A glutamate on a helix of the target, the FAD assembly factor SdhE from a gammaproteobacterium, sat where both chains of an antibody Fv could reach it. All structures and binding effects described here were predicted, and none was measured.

The target sequence: MVESVLGSDLPPLGQLRWQCRRGMLELDYILIGFLDQHYPELPVEDKHLFVRMLDFEDQLLLDWVMGNVVPSDTNIRRLVGLMQKELKTT

The starting Fv: VH: QVQLVQSGAEVKKPGASVKVSCKASGYTLTDYAIHWVRQAPGQGLEWMGWISPDSGVTNYAQKVQGRVTMTADTSTSTAYMDLRSLRSDDTAVYYCARRHPLSDDDVWGQGTTVTVSS VL: DIVMTQTPLSLSVTPGQPASISCKSSQSLQLPNGVNTLYWYLQKPGQPPQLLIYEGSNRASGVPDRFSGSGSGTDFTLKISRVEAEDVGIYYCMQDLPPPYTFGQGTKVEIK

Predicted structure:
Amino acid sequence: MVESVLGSDLPPLGQLRWQCRRGMLELDYILIGFLDQHYPELPVEDKHLFVRMLDFEDQLLLDWVMGNVVPSDTNIRRLVGLMQKELKTT
Amino acid sequence: QVQLVQSGAEVKKPGASVKVSCKASGYTLTDYAIHWVRQAPGQGLEWMGWISPDSGVTNYAQKVQGRVTMTADTSTSTAYMDLRSLRSDDTAVYYCARRHPLSDDDVWGQGTTVTVSS
Amino acid sequence: DIVMTQTPLSLSVTPGQPASISCKSSQSLQLPNGVNTLYWYLQKPGQPPQLLIYEGSNRASGVPDRFSGSGSGTDFTLKISRVEAEDVGIYYCMQDLPPPYTFGQGTKVEIK
Repeated sequence: MVESVLGSDLPPLGQLRWQCRRGMLELDYILIGFLDQHYPELPVEDKHLFVRMLDFEDQLLLDWVMGNVVPSDTNIRRLVGLMQKELKTT
Repeated sequence: QVQLVQSGAEVKKPGASVKVSCKASGYTLTDYAIHWVRQAPGQGLEWMGWISPDSGVTNYAQKVQGRVTMTADTSTSTAYMDLRSLRSDDTAVYYCARRHPLSDDDVWGQGTTVTVSS
Repeated sequence: DIVMTQTPLSLSVTPGQPASISCKSSQSLQLPNGVNTLYWYLQKPGQPPQLLIYEGSNRASGVPDRFSGSGSGTDFTLKISRVEAEDVGIYYCMQDLPPPYTFGQGTKVEIK
């Protein structure tokens, strides 16, 4: 599991957009919104983390972003917090 | 020792353009987004937008949309902000900043004064 | 756009006395995980802004413990327990919940 840091190792945004379509309305909204609004702004290291997170099961991802389950990994927890900006708080 | 060093002060006439540079050192430019923030004399801070240097993706504040172009040159480790059709109310100090959205790791340039007057 | 409103806009403080600055947002800045997307910056005379507090209450590295942030949702407070001469400048709150990222008007702190 060697992590790539630069260049062509990150998928193109169009490919990532397809990977964010999980078939769950709420999860798709959050993932695609995050990809459009926040992903380009991320440090490259955190972009790689997001790409790896898309390999997790859909129900787990949903439970994380909705706040039902807190990730044990500190880096994932911080990134999930940023995804939660896509949720309406009001 | 991460640093952002900006180009020198500029005096411009209304209708002209200005291009401010922001040279990064101590890190790889493409690893982080660069934000641009300006401050008119005696006024508060105004976010103008950001650029992601690894992809060239930008996000501009609506107020400057259509007049601003943000670019990055990875070969010189330099980000640029180009503001066109200058007005007197564009007179400000322009800052570049490397902002980490998930931590306290903020780095700001020293500022570039742009004066727009006839 | 989220409007950030600071009060007061100016205050004059005797050295060694406390200072308190309020920041109110036009909508909640709190995320489901409890984190507030609220930041405090200090701009000292002639300098670029520097980060003091991130996520509502966390001191940035190197910031003295006399600075503290509190509050949640729409109401936030920056406190300086004992104001020193080096604390002079303009304090800004900022939100990064959605773009455009917006700042308060600033609070100028002076020594009396």

Numbering is sequential along each chain. Binder residues are marked VH or VL, and unmarked ones belong to SdhE. The glutamate, Glu41, hydrogen-bonded to VH His35 and VL Tyr101 and lay against VH Ala33 and VH Trp50. Nearby, VH covered Pro40, Pro43, Val44 and Lys47, while VL held Gln84 and Lys85.

The first step, VL Asn33Gln, left computed binding about the same. The longer amide reached the backbone of Arg77 but gave up one of two hydrogen bonds to Gln84, and VH Ser52 lost its bond to Lys47. The trade looked roughly even, and the asparagine stayed.

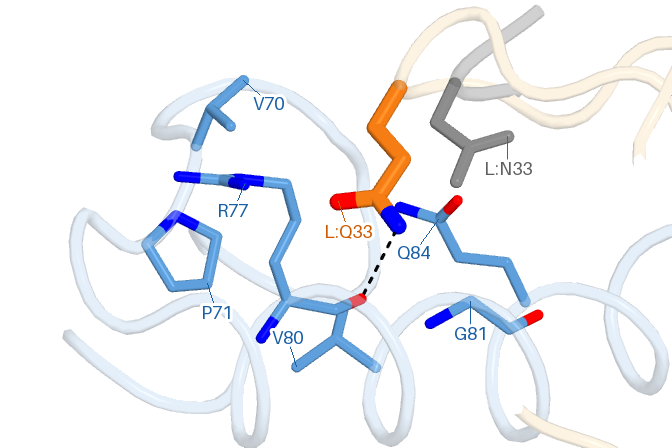
VL Asn33Gln near Arg77 and Gln84, with the old side chain gray, the new one orange and target residues blue. Here and below, any dashes link polar atoms that lie close in one sampled model; a bond that most other predictions lack is treated as absent in the text.

With VH His35Tyr, computed binding went up. Both side chains hydrogen-bonded to Glu41, but the larger tyrosine also packed against it, probably enclosing the glutamate more snugly. This became the best design so far.

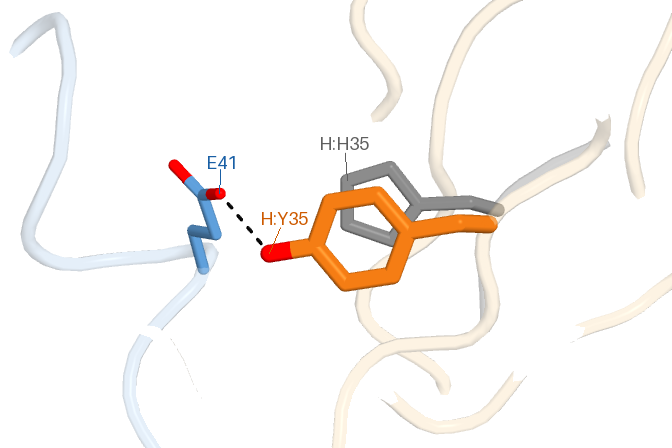
VH His35Tyr beside Glu41.

VH Asp31Leu and VH His100Val together were expected to make a stronger binder, and both were carried forward. The leucine kept the backbone hydrogen bond to Val44 and added nonpolar contact with Val5 and Val44, while the valine rested on Pro43 as the histidine had. Neighbouring contacts shifted too, with VH Leu102 leaving Asp46 and Leu79 for Gly81. This step alone could not apportion the credit.

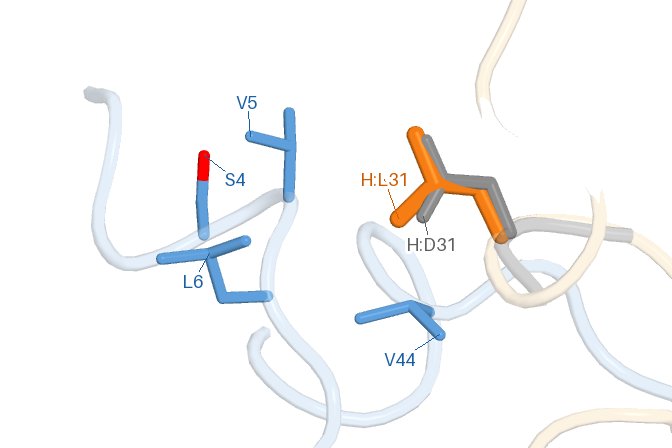
VH Asp31Leu near Val5 and Val44.

VH Trp50Arg lowered computed binding. The tryptophan had lain across Pro40 and Glu41. Arginine formed a salt bridge with Glu41 and a hydrogen bond to the Gln37 backbone, but no longer covered Pro40. A broad ring against the proline was apparently worth more than a complementary charge.

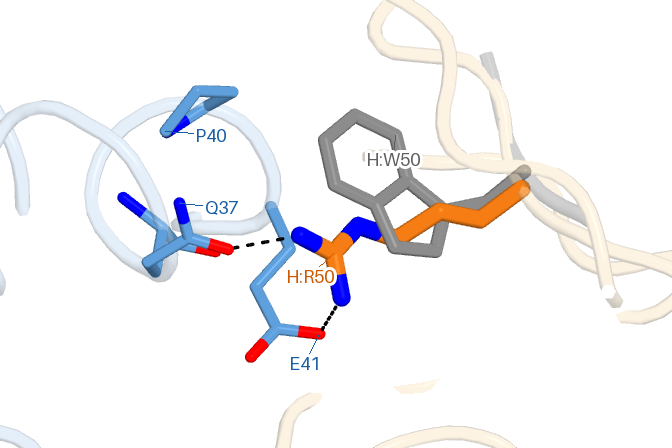
VH Trp50Arg with Gln37, Pro40 and Glu41.

Next came VL Pro99Tyr, which raised computed binding and joined the best design so far. The proline had made no lasting contact with SdhE. Tyrosine reached Gln37 and His38, packing against both and hydrogen-bonding to the Gln37 backbone, and VH Trp50 gained a hydrogen bond to Glu41. The benefit plausibly came from extending the interface at an unused position.

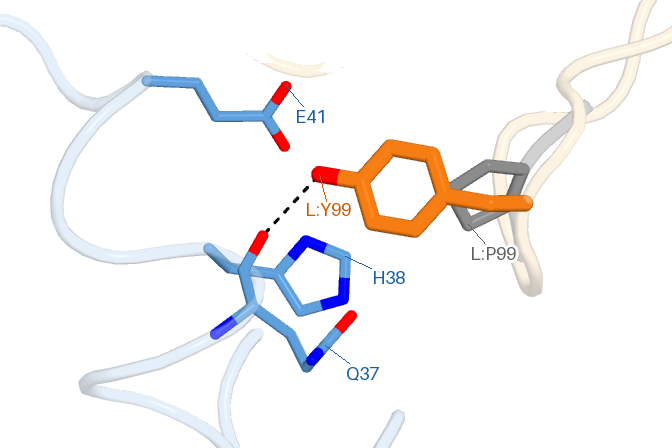
VL Pro99Tyr with Gln37, His38 and Glu41.

VH Val57Ser made little difference to computed binding and was not kept. Serine touched Pro40 as valine had, suggesting that this contact did not need a hydrophobic side chain.

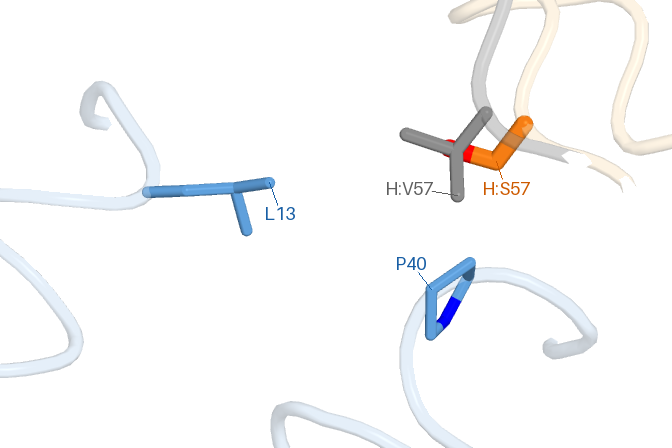
VH Val57Ser near Leu13 and Pro40.

The VH Ala33Asn variant was expected to be a weaker binder. Asparagine preserved the alanine's contact with Glu41 and added hydrogen bonds to the backbones of Pro40 and Glu41. However, VH Trp50 lost its bond to Glu41, VH Ser52 its packing on Pro40, and VL Tyr99 its packing on Gln37. The larger residue seemed to fit at its neighbours' expense.

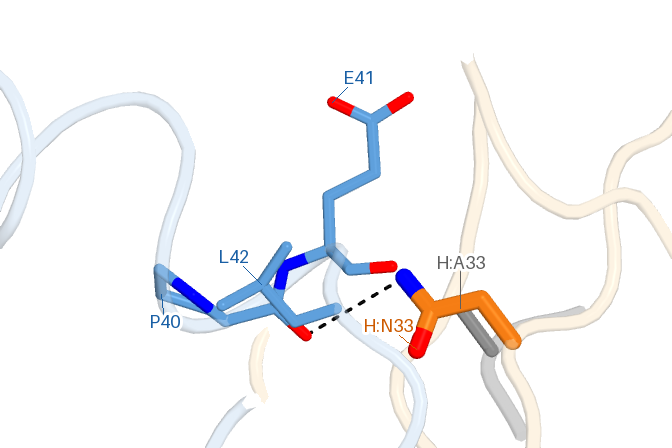
VH Ala33Asn with Pro40, Glu41 and Leu42.

When VH Ala33Tyr was paired with VH Ser52Asp, computed binding went down steeply. The alanine had sat against Glu41, and the serine had hydrogen-bonded to Lys47 and the Pro40 backbone. The variant could not be placed reliably on SdhE, so its contacts were unknown. Crowding by the tyrosine was a reasonable guess, but the aspartate may also have contributed.

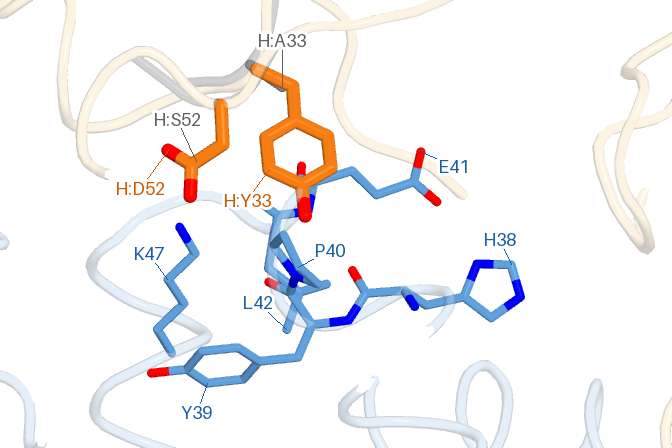
VH Ala33Tyr and VH Ser52Asp, laid onto the earlier design's pose, near Pro40, Glu41 and Lys47.

The reversion VH Leu31Asp left computed binding essentially level, and the leucine remained. Aspartate made the same backbone hydrogen bond and packing contact with Val44. This hinted that the earlier paired gain owed more to VH His100Val, although the design had since acquired VL Tyr99.

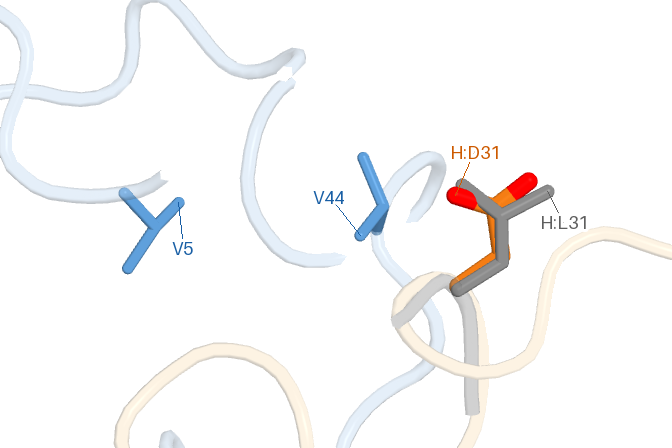
VH Leu31Asp near Val5 and Val44.

Computed binding fell with VL Tyr101Lys. A salt bridge replaced the tyrosine's hydrogen bond to Glu41, while VL Tyr99 lost its bond to Gln37 and VH Ser52 its packing on Pro40. Again a positive charge beside Glu41 did not pay, perhaps because a flexible, charged side chain is costly to immobilize and strip of water.

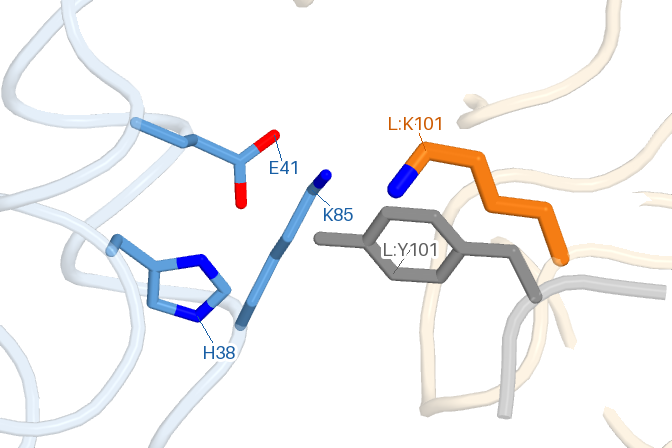
VL Tyr101Lys with His38, Glu41 and Lys85.

Combining VH Tyr32Met with VH Pro101Tyr gave what was expected to be a weaker binder. The new tyrosine retained the proline's contacts with Arg78 and Leu82, spread onto Leu42, Pro43 and Leu79, and hydrogen-bonded to Asp46. But the methionine lost the old ring's contact with Pro43, and VH Leu102 came off Leu82. Those losses may have outweighed the gains, though neither mutation was tested alone.

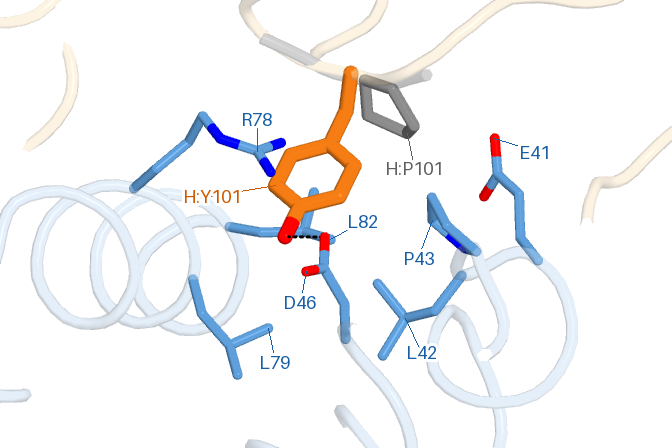
VH Pro101Tyr among Pro43, Asp46, Arg78, Leu79 and Leu82.

VH Asp54Gln scarcely moved computed binding and was set aside. Glutamine stayed against Val44 and replaced the salt bridge to Lys47 with a hydrogen bond, so a neutral polar partner appeared sufficient for that lysine.

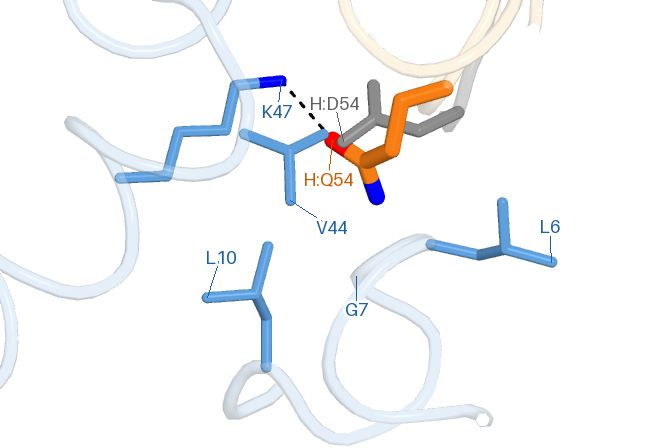
VH Asp54Gln near Val44 and Lys47.

VH Leu102Pro sent computed binding down. The leucine had covered Arg78, Gly81 and Leu82 along one helix face, whereas proline reached only Arg78, and the adjacent VH Pro101 also lost Leu82. The shorter side chain probably left this patch underfilled, and consecutive prolines may have constrained the loop.

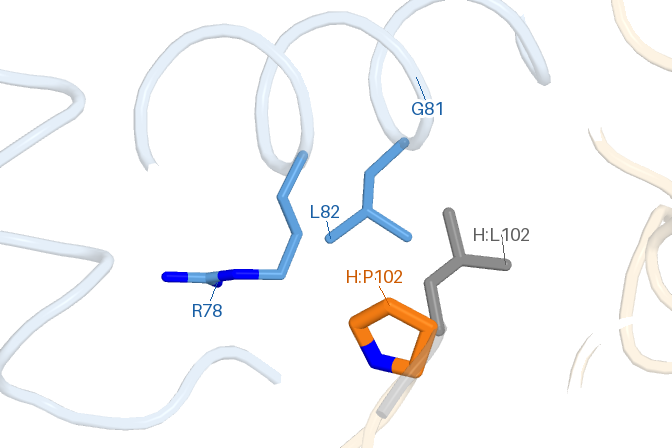
VH Leu102Pro with Arg78, Gly81 and Leu82.

With VL Asp96Ala, the Fv was expected to be a weaker binder. The backbone hydrogen bond to Lys85 survived, but the salt bridge went with the carboxylate. That lost charge pair was the likeliest cause, although contacts around Glu41 and Gln37 shifted as well.

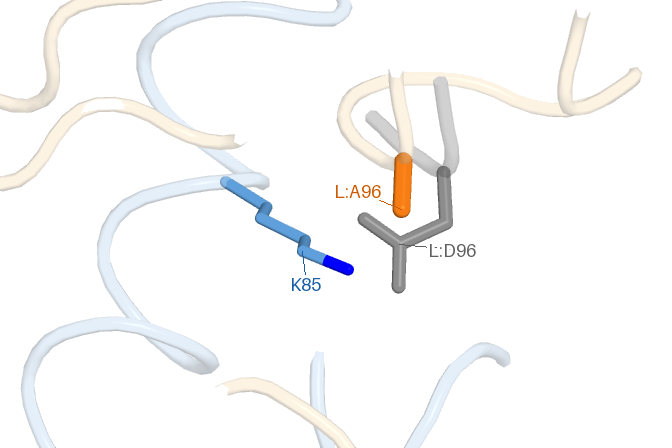
VL Asp96Ala beside Lys85.

Computed binding held steady with VH Leu31Ile, which was not adopted. Isoleucine lost the packing against Val44 but kept the backbone hydrogen bond, consistent with the main chain doing most of the work here.

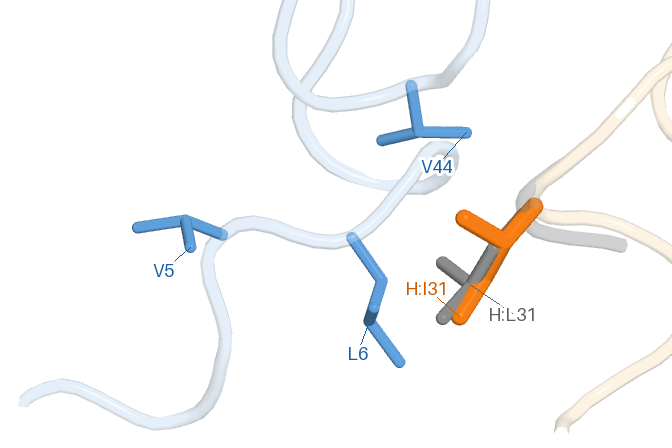
VH Leu31Ile near Val5, Leu6 and Val44.

The pair VH Val100Tyr and VL Tyr99His was expected to give a much weaker binder. VH Tyr100 kept the valine's contact with Pro43 and added hydrogen bonds to Asp46 and Arg78. VL His99 bonded to Glu41 but abandoned Gln37 and His38. Losing that patch probably hurt, and the bulkier VH residue may have too, but the two effects could not be separated.

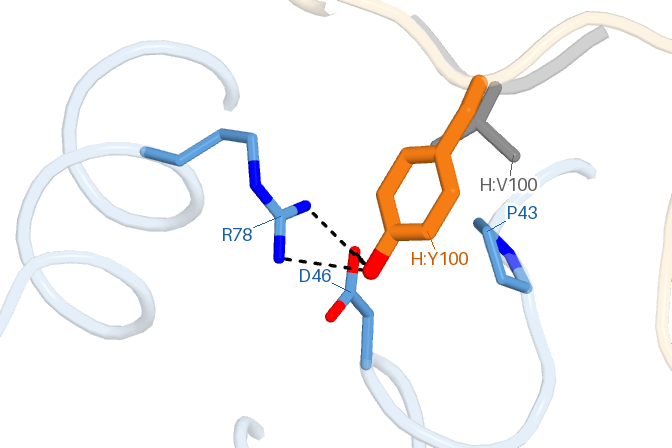
VH Val100Tyr with Pro43, Asp46 and Arg78.

VH Val57Gln produced no appreciable change in computed binding, so valine stayed. Glutamine lay against Pro40 just as valine and serine had.

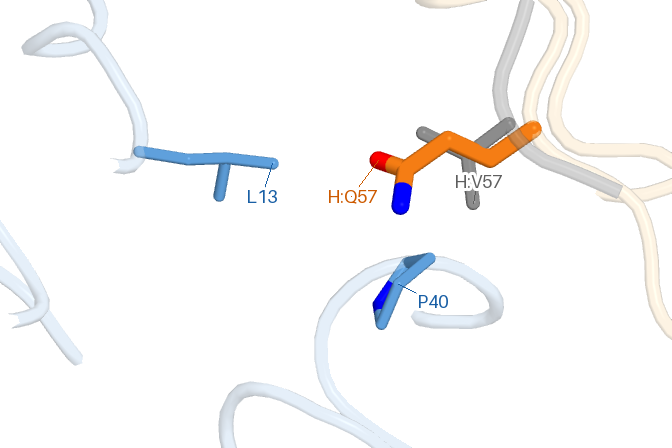
VH Val57Gln near Leu13 and Pro40.

The best design overall carried VH Asp31Leu, VH His35Tyr, VH His100Val and VL Pro99Tyr. It was expected to be a far stronger binder than the starting Fv, and its interface was modelled with confidence.

Its sequence: VH: QVQLVQSGAEVKKPGASVKVSCKASGYTLTLYAIYWVRQAPGQGLEWMGWISPDSGVTNYAQKVQGRVTMTADTSTSTAYMDLRSLRSDDTAVYYCARRVPLSDDDVWGQGTTVTVSS VL: DIVMTQTPLSLSVTPGQPASISCKSSQSLQLPNGVNTLYWYLQKPGQPPQLLIYEGSNRASGVPDRFSGSGSGTDFTLKISRVEAEDVGIYYCMQDLPYPYTFGQGTKVEIK

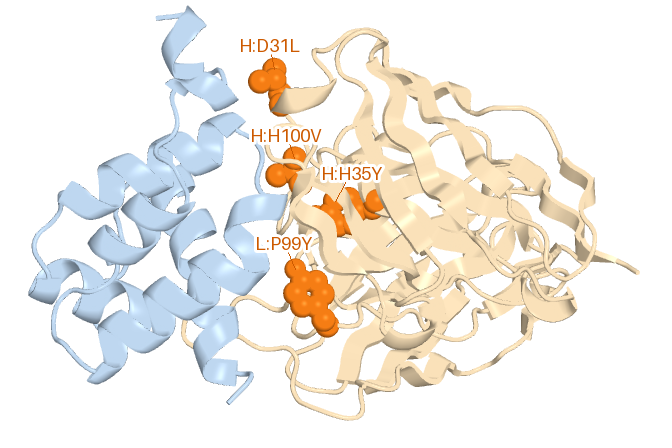
The final complex, with SdhE pale blue, the Fv pale orange and side chains that differ from the start as orange spheres.

The predictions favored surrounding Glu41 with neutral aromatic hydrogen-bond donors, namely VH Tyr35, VH Trp50 and VL Tyr101, with the small VH Ala33 alongside. They also favored VL Tyr99 reaching Gln37 and His38, VL Asp96 pairing with Lys85, and VH Leu102 covering the helix at Gly81 and Leu82. On less direct evidence, Pro43 suited the compact VH Val100 and the ring of VH Tyr32. VH positions 31, 54 and 57 and VL position 33 tolerated the substitutions tried. The changes to avoid were replacing the rings around Glu41 with positive charges, enlarging VH Ala33, and buying new hydrogen bonds at the cost of established packing.